Nanobody substitutions against an Imm26 family immunity protein

The starting design was a 113-residue nanobody, modelled with all three CDRs against a helical patch and the neighbouring loops of an Imm26 family immunity protein from Flavobacteriaceae. All structures and changes in binding described here were computed, and none was checked by experiment.

Target sequence: MKGNDNYKGILKAGDIFCIPLFIDPKEKATKSYTRVKYPEDKQYAFGRFIEDRAGGGVLVEVFEKTMTLKDYNQDLVKESGRLFPPVTTSGLEFTKKRWRLVSSDQDYDKINDSDYKQINLVIGTYDDLRVKNLYANKETEISEKEAEQYEAWKVWQPNQLEKRIIKELFVN

Starting nanobody: DVQLVESGGGLVQPGGSLRLSCAASESSISGDIIAWYRQGPGEQRELVAVIFSDGSAYYADSVKGRFTISRDNAKNMVYLLMSNLRPEDTAVYYCNRLLMGPWGQGTQVTVSS

Backbone model:
């Protein structure tokens, strides 16, 4: 199934968004952040929207570099590399305005810029593990040991993804 | 942004325990993500533990199983219970709202026989 490079008319493939890790994400579904002021002098994490996979979630990547919005530099963020392989998550934080667009890239090409041919996600459990390559749209059986190198295809709840980001940036 | 105040440090023998406290007098921290950090001599400040407003926590691998972060929202306090202390845990310990400043004075923990 081919991904969509647009999410609900509010995001395009290659858009970079900020993540306000200093605001506890304890309410995910019912609270809008539209009226929340985002301070320019605090550190944000950043991600890039790659594609919408409909019922499979939105595919994003999270960068290693944090920056203040005052000093934001899209090239420094992109050059920092990924904090972990791309994951799927709910798009609700975009509609709630918690994750906010900070820059766009009209020339974004997911193959070259997000290494799209190498995005592999693990499907299944224990006795039926498969890896799916998103570009080839092909599933291959794998062992538990082989699966450890890939991300599981699960739709991360945004609050759990933010906790993971904090762990990867600061704990390990 | 009001800095948080650390207390409870001291000199302790290897294998001993200490409980550090983190307090704010002028604002509630019950809705905040609070982290403990430490900085040894000549080292960069490193994160030790994080506690979320719902009470869930993460720990650095170096302290996992020995340290426990907790919060008491009614008292507006966060604690770090340090057990089985080792000489390498010697550092100035700081608490702060995650990704926010400014830093307080910290509280010195020294583990030595």
């Amino acid at each position: 199934m081919k991904g969509n490079d647009n999410y609900k008319g509010i995001l395009k493939a290659g858009d970079i968004f900020c993540i306000p890790l200093f605001i506890d994400p304890k309410e995910k579904a019912t609270k809008s952040y539209t009226r929340v002021k985002y301070p320019e002098d605090k550190q944000y994490a950043f991600g890039r929207f790659i594609e919408d996979r409909a019922g499979g979630g939105v595919l994003v990547e999270v960068f290693e570099k944090t920056m203040t919005l005052k000093d934001y530099n899209q090239d420094l963020v992109k050059e920092s590399g990924r904090l972990f392989p791309p994951v799927t998550t709910s798009g609700l934080e975009f509609t709630k305005k918690r994750w906010r667009l900070v820059s766009s890239d009209q020339d974004y090409d997911k193959i070259n810029d997000s290494d799209y041919k190498q995005i592999n996600l693990v499907i299944g459990t224990y006795d039926d593990l498969r890896v799916k390559n998103l570009y080839a749209n092909k599933e291959t059986e794998i062992s538990e040991k082989e699966a450890e190198q890939y991300e599981a295809w699960k739709v991360w709840q945004p609050n759990q993804l933010e906790k993971r980001i904090i762990k990867e940036l600061f704990v390990n | 942004d009001v800095q948080l105040v650390e207390s409870g440090g001291g000199l302790v023998q290897p294998g001993g325990s200490l409980r550090l406290s983190c307090a704010a007098s002028e604002s509630s921290i019950s809705g905040d993500i609070i982290a403990w950090y430490r900085q040894g001599p000549g080292e960069q400040r490193e994160l030790v533990a994080v506690i979320f407003s719902d009470g869930s926590a993460y720990y650095a691998d170096s302290v996992k199983g020995r340290f426990t972060i907790s919060r008491d929202n009614a008292k507006n306090m966060v604690y770090l219970l340090m057990s089985n202390l080792r000489p390498e845990d010697t550092a100035v310990y700081y608490c702060n709202r995650l990704l926010m400043g400014p830093w307080g004075q910290g509280t010195q923990v020294t583990v030595s026989s």

Residues were numbered sequentially along each chain, without an antibody numbering scheme. In CDR2, the binder's F52, D54, S56 and Y58 surrounded the target's helical K163, with F52 also reaching I166 and Y58 reaching K167. Binder I33 and S53 met target loop residue D24. CDR3 residues L98, L99 and M100 lay against the target's L21, F22, Q43, I166 and F170, and framework L47 also touched F170. Each round modified the best design so far and was compared with it.

In round 1, I33E in CDR1 gave a much poorer predicted binder. The isoleucine had rested against target D24, and the variant could not be placed reliably. Putting one carboxylate beside another probably replaced packing with repulsion.

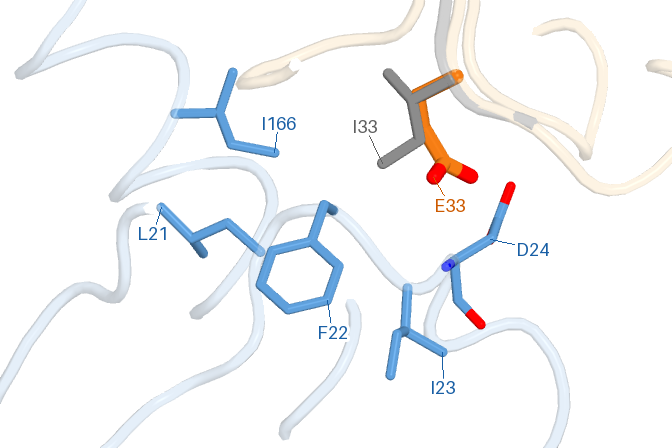
I33E laid onto the earlier pose near target D24, with the old side chain gray, the new one orange and target residues blue. Each close-up shows one of several predicted models, with close polar atoms joined by dashes; the description keeps to bonds found in a majority of the models.

Round 2 combined F52L, Y58M and L99I, and predicted affinity was far lower. No dependable pose emerged. Both aromatic rings flanking target K163 had gone, and the leucine against L21, Q43 and F170 had changed shape, so the loss could not be assigned to one substitution.

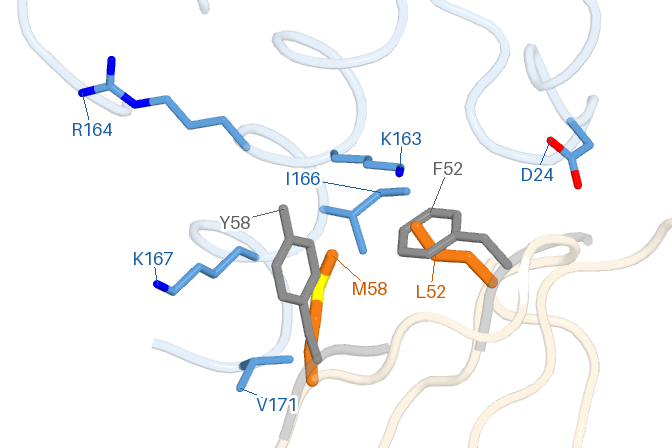
Y58M and F52L beside target K163, I166 and K167.

D54N, in round 3, brought a large predicted loss. The binder's aspartate had formed a salt bridge with target K163, and without it the binding mode became uncertain. Asparagine is nearly the same size but neutral, which suggested that the charge mattered.

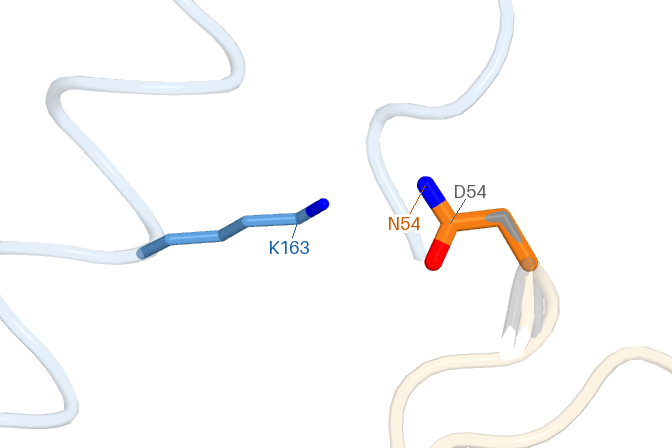
D54N laid onto the earlier pose near target K163.

Round 4 tried M100Q in CDR3, with essentially no predicted effect. Methionine had leaned on target F22, whereas glutamine lay against K42 and hydrogen-bonded to it. One interaction apparently made up for the other, and M100 was retained.

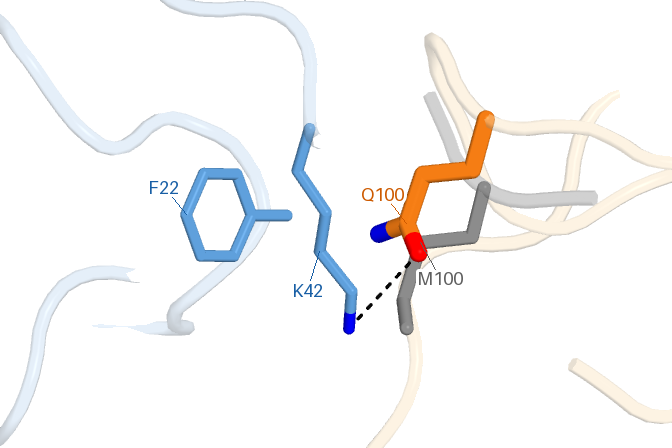
M100Q with target F22 and K42.

With S56D in round 5, predicted affinity was much higher. The serine's hydrogen bond to target K163 became a salt bridge with added packing, and binder F52 gained a contact with P25. The lysine now had two acidic partners, D54 and D56, a likely source of the gain. This variant became the best design so far.

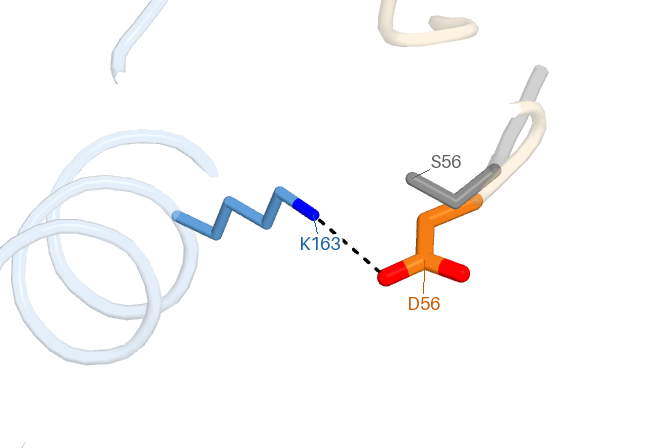
S56D next to target K163.

Round 6, S53G, left predicted affinity about the same. The serine had hydrogen-bonded to target D24 through both side chain and backbone. Glycine kept the backbone bond, and binder I33 picked up P25. The hydroxyl seemed dispensable, but the substitution was not adopted in this round.

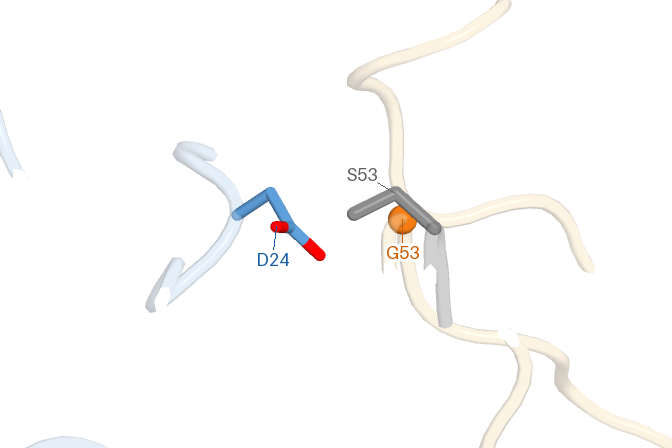
S53G next to target D24.

Round 7 made G31S, D54N and Y59G together, and the predicted effect was strongly negative. The model settled on no clear pose. Binder G31 and Y59 had only grazed target D24 and V171, respectively. D54N again removed a salt bridge to K163 and, given round 3, may have been enough to explain the loss even with D56 present.

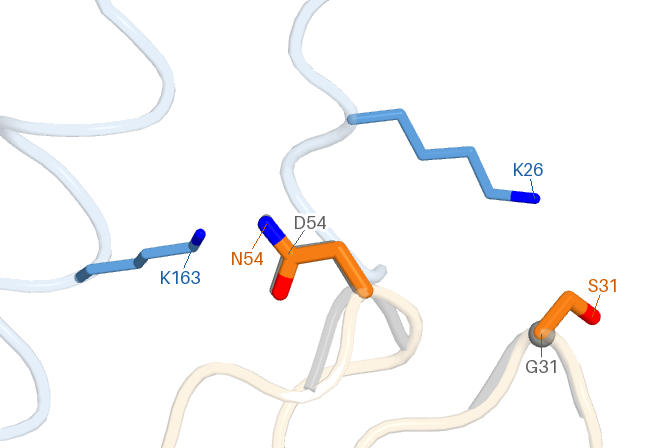
D54N and G31S laid onto the earlier pose near target K163 and K26.

Y58N made a far poorer predicted binder in round 8. The tyrosine had spanned target K163, K167 and V171, while asparagine touched K167 and F170. Binder L47 gained contact with F170, but F52 lost P25. A short amide probably could not cover the lysines' hydrocarbon stems as the ring had.

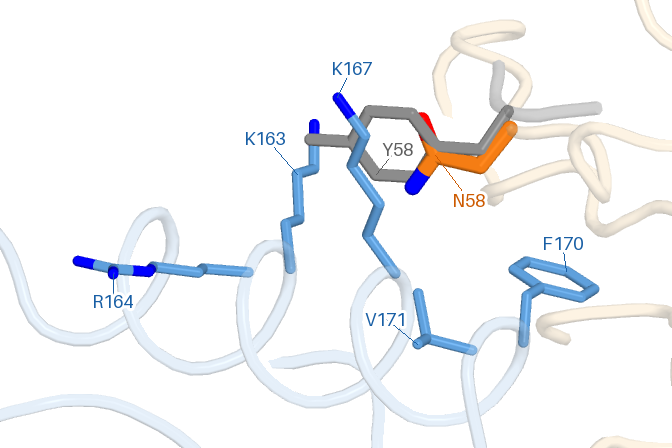
Y58N among target K163, K167, F170 and V171.

Round 9 introduced S53V, at a large predicted loss. Valine pressed against target D24 with neither of the serine's hydrogen bonds, and the nanobody shifted. Its I33 left D24 and its F52 left P25, while Y37 and L47 met F170. Since glycine had been tolerated, the branched side chain seemed too bulky to let the backbone approach D24.

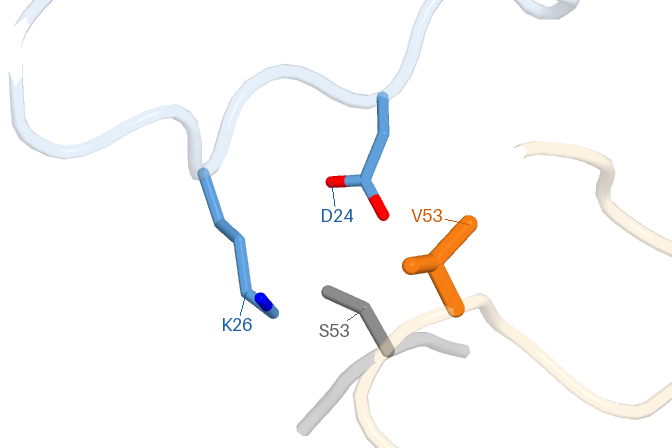
S53V near target D24 and K26.

For D54Q, L98K and L99P in round 10, predicted affinity was far lower. The complex could not be modelled with confidence. The substitutions removed a salt bridge to target K163, put a charge where leucine had met I166, and placed a backbone-constraining proline where leucine had covered L21 and F170. Any of them could have contributed.

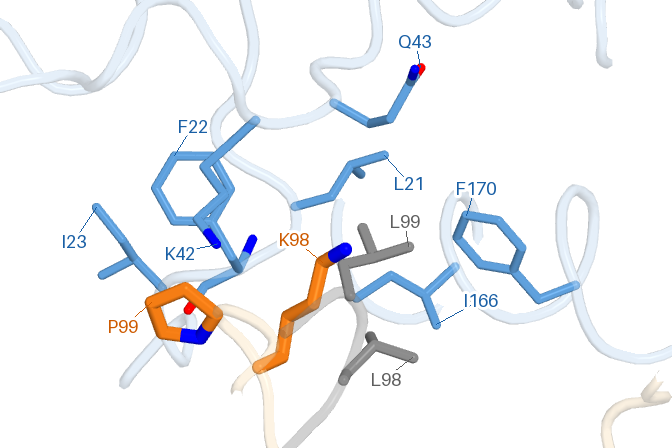
L98K and L99P laid onto the earlier pose near target L21, I166 and F170.

Round 11 tested F52L alone, and the predicted effect was strongly negative. Phenylalanine had bridged target P25, K163 and I166, but leucine reached only K163. Binder I33 lost its packing on D24, S53 its backbone bond to D24, and Y58 its contact with K163, although L47 gained F170 and L99 gained Q43. The ring appeared to support the contacts around it.

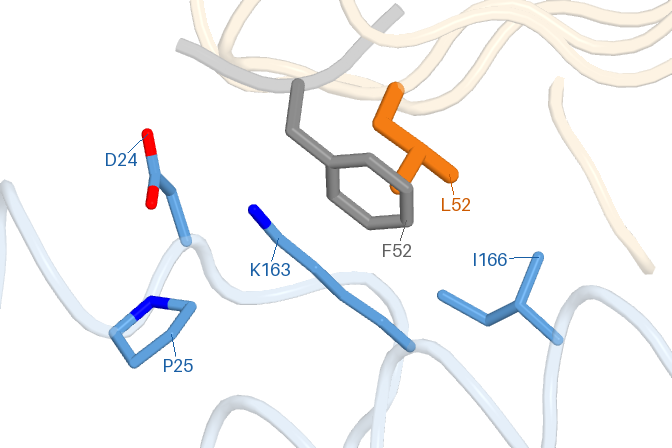
F52L with target P25, K163 and I166.

Round 12 combined S30W and G31D in CDR1 with V50L in CDR2, giving a better predicted binder. D31 formed a salt bridge with target K26, where glycine had only brushed D24. L50 packed against V171, which the shorter valine had scarcely reached. W30, like the serine before it, had no persistent target contact, and M100 lost a contact with K42. Added charge pairing and hydrophobic reach were both plausible causes, but neither was isolated. All three substitutions were carried forward.

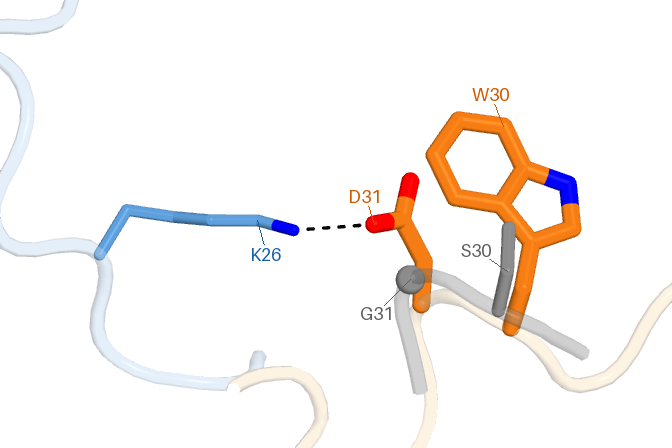
G31D and S30W near target K26.

F52Y, in round 13, produced a large predicted loss. Tyrosine still touched target P25, K163 and I166. Elsewhere, binder L50 lost V171, while L47 gained F170 and M100 regained K42. These contacts did not account for the size of the loss, though the added hydroxyl may have been hard to accommodate.

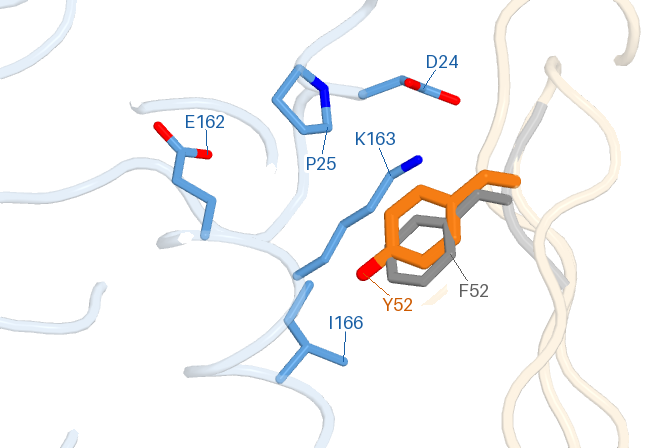
F52Y among target P25, E162, K163 and I166.

Y59F made no appreciable difference to predicted affinity in round 14. Either ring only skimmed target V171, so the hydroxyl presumably contributed little at this edge of the interface. Y59 stayed.

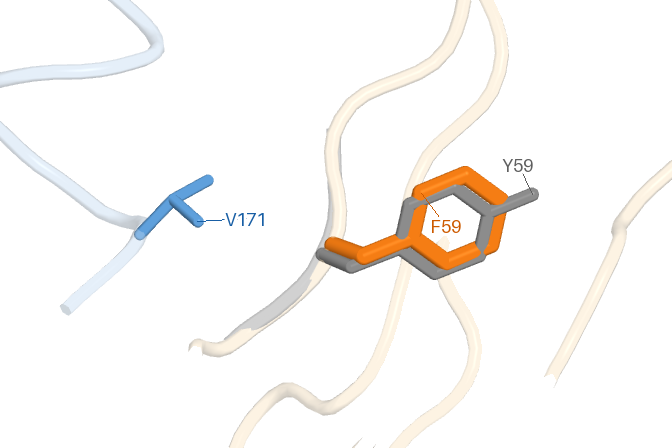
Y59F near target V171.

In round 15, Y58I gave lower predicted affinity. Of the tyrosine's partners, target K163, K167 and V171, isoleucine kept only K167, and binder L50 also lost V171. Together with round 8, this suggested that the position needed the breadth of a ring as well as nonpolar surface.

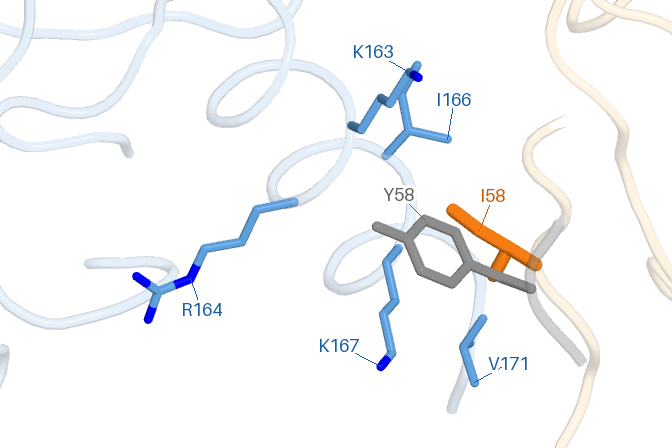
Y58I with target K163, K167 and V171.

The predicted effect of L98M in round 16 was negative. Leucine had by then lain against both I166 and F170 of the target, and methionine held only F170. The branched side chain probably fitted between the two better than a flexible, linear one.

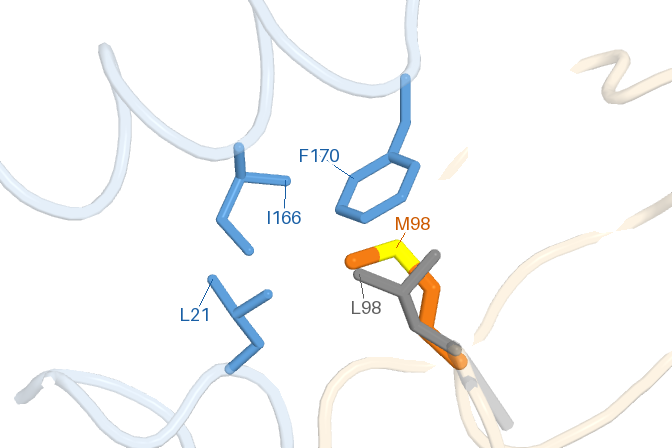
L98M with target L21, I166 and F170.

Round 17, F52G, yielded a much poorer predicted binder. With no side chain left to meet target P25, K163 and I166, no trustworthy pose was found. As with leucine and tyrosine, the result pointed to a site closely matched to phenylalanine.

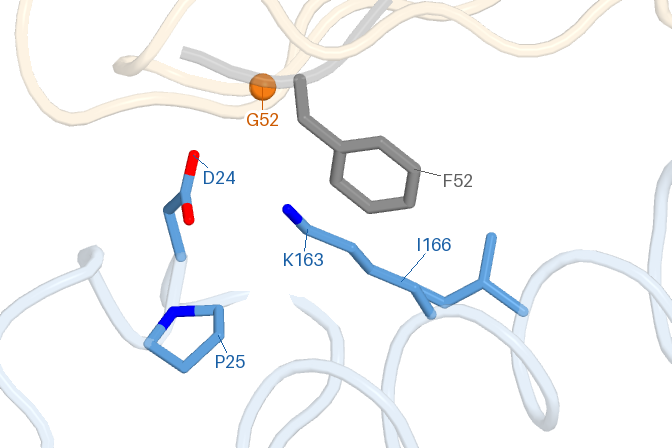
F52G near target P25, K163 and I166.

Round 18 returned to S53G, this time with a predicted gain. Glycine again kept only the backbone hydrogen bond to target D24, but now CDR1 made new contacts. Binder W30 packed against K26 and formed a backbone hydrogen bond with it, and the backbone of D31 bonded to that of D24. Removing the side chain may have let the CDR1 altered in round 12 settle closer, which would explain the difference from round 6. The substitution was kept.

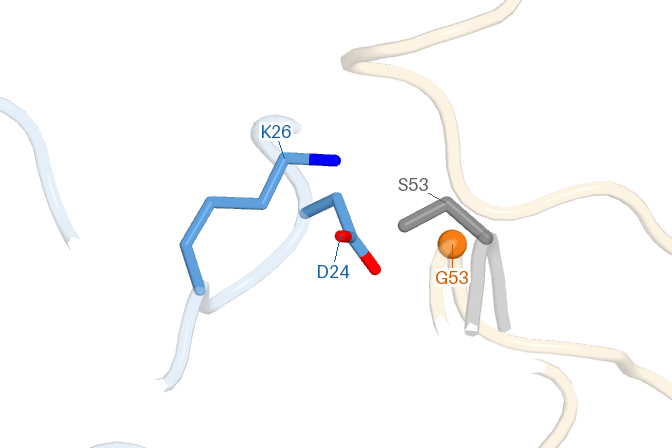
S53G near target D24 and K26.

The best design overall carried S30W, G31D, V50L, S53G and S56D. It was a far better predicted binder than the starting design, and its interface was modelled with confidence.

Final nanobody: DVQLVESGGGLVQPGGSLRLSCAASESSIWDDIIAWYRQGPGEQRELVALIFGDGDAYYADSVKGRFTISRDNAKNMVYLLMSNLRPEDTAVYYCNRLLMGPWGQGTQVTVSS

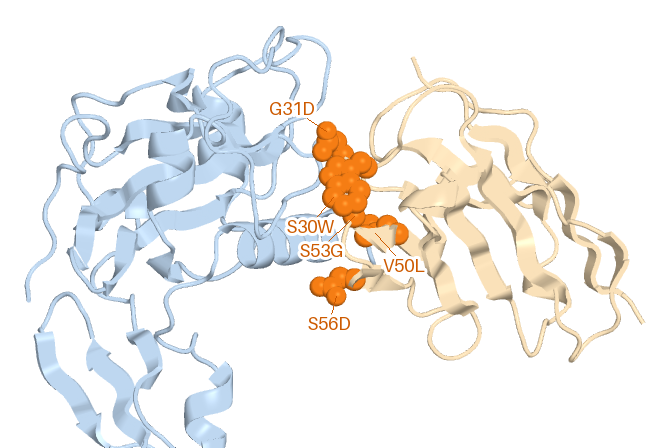
The final complex, with the target pale blue, the binder pale orange and side chains that differ from the start shown as orange spheres.

For this target, the predictions favored a binder that enclosed K163 with two aspartates, at 54 and 56, and two rings, phenylalanine at 52 and tyrosine at 58. Position 52 was especially strict, rejecting even tyrosine. On the hydrophobic surface formed by target L21, I166, F170 and V171, the preferred design placed leucines at 50, 98 and 99, although only 98 was tested alone.

Along the target loop from D24 to K26, the predictions favored close backbone contact, with glycine at binder position 53 and nonpolar I33. That preference for glycine appeared only once W30, D31 and L50 were present. Positions 59 and 100 each tolerated the alternative tried alone there. The changes to avoid, by these predictions, were an acid at 33, loss of the charge at 54, branched bulk at 53, and smaller side chains in place of the rings at 52 and 58.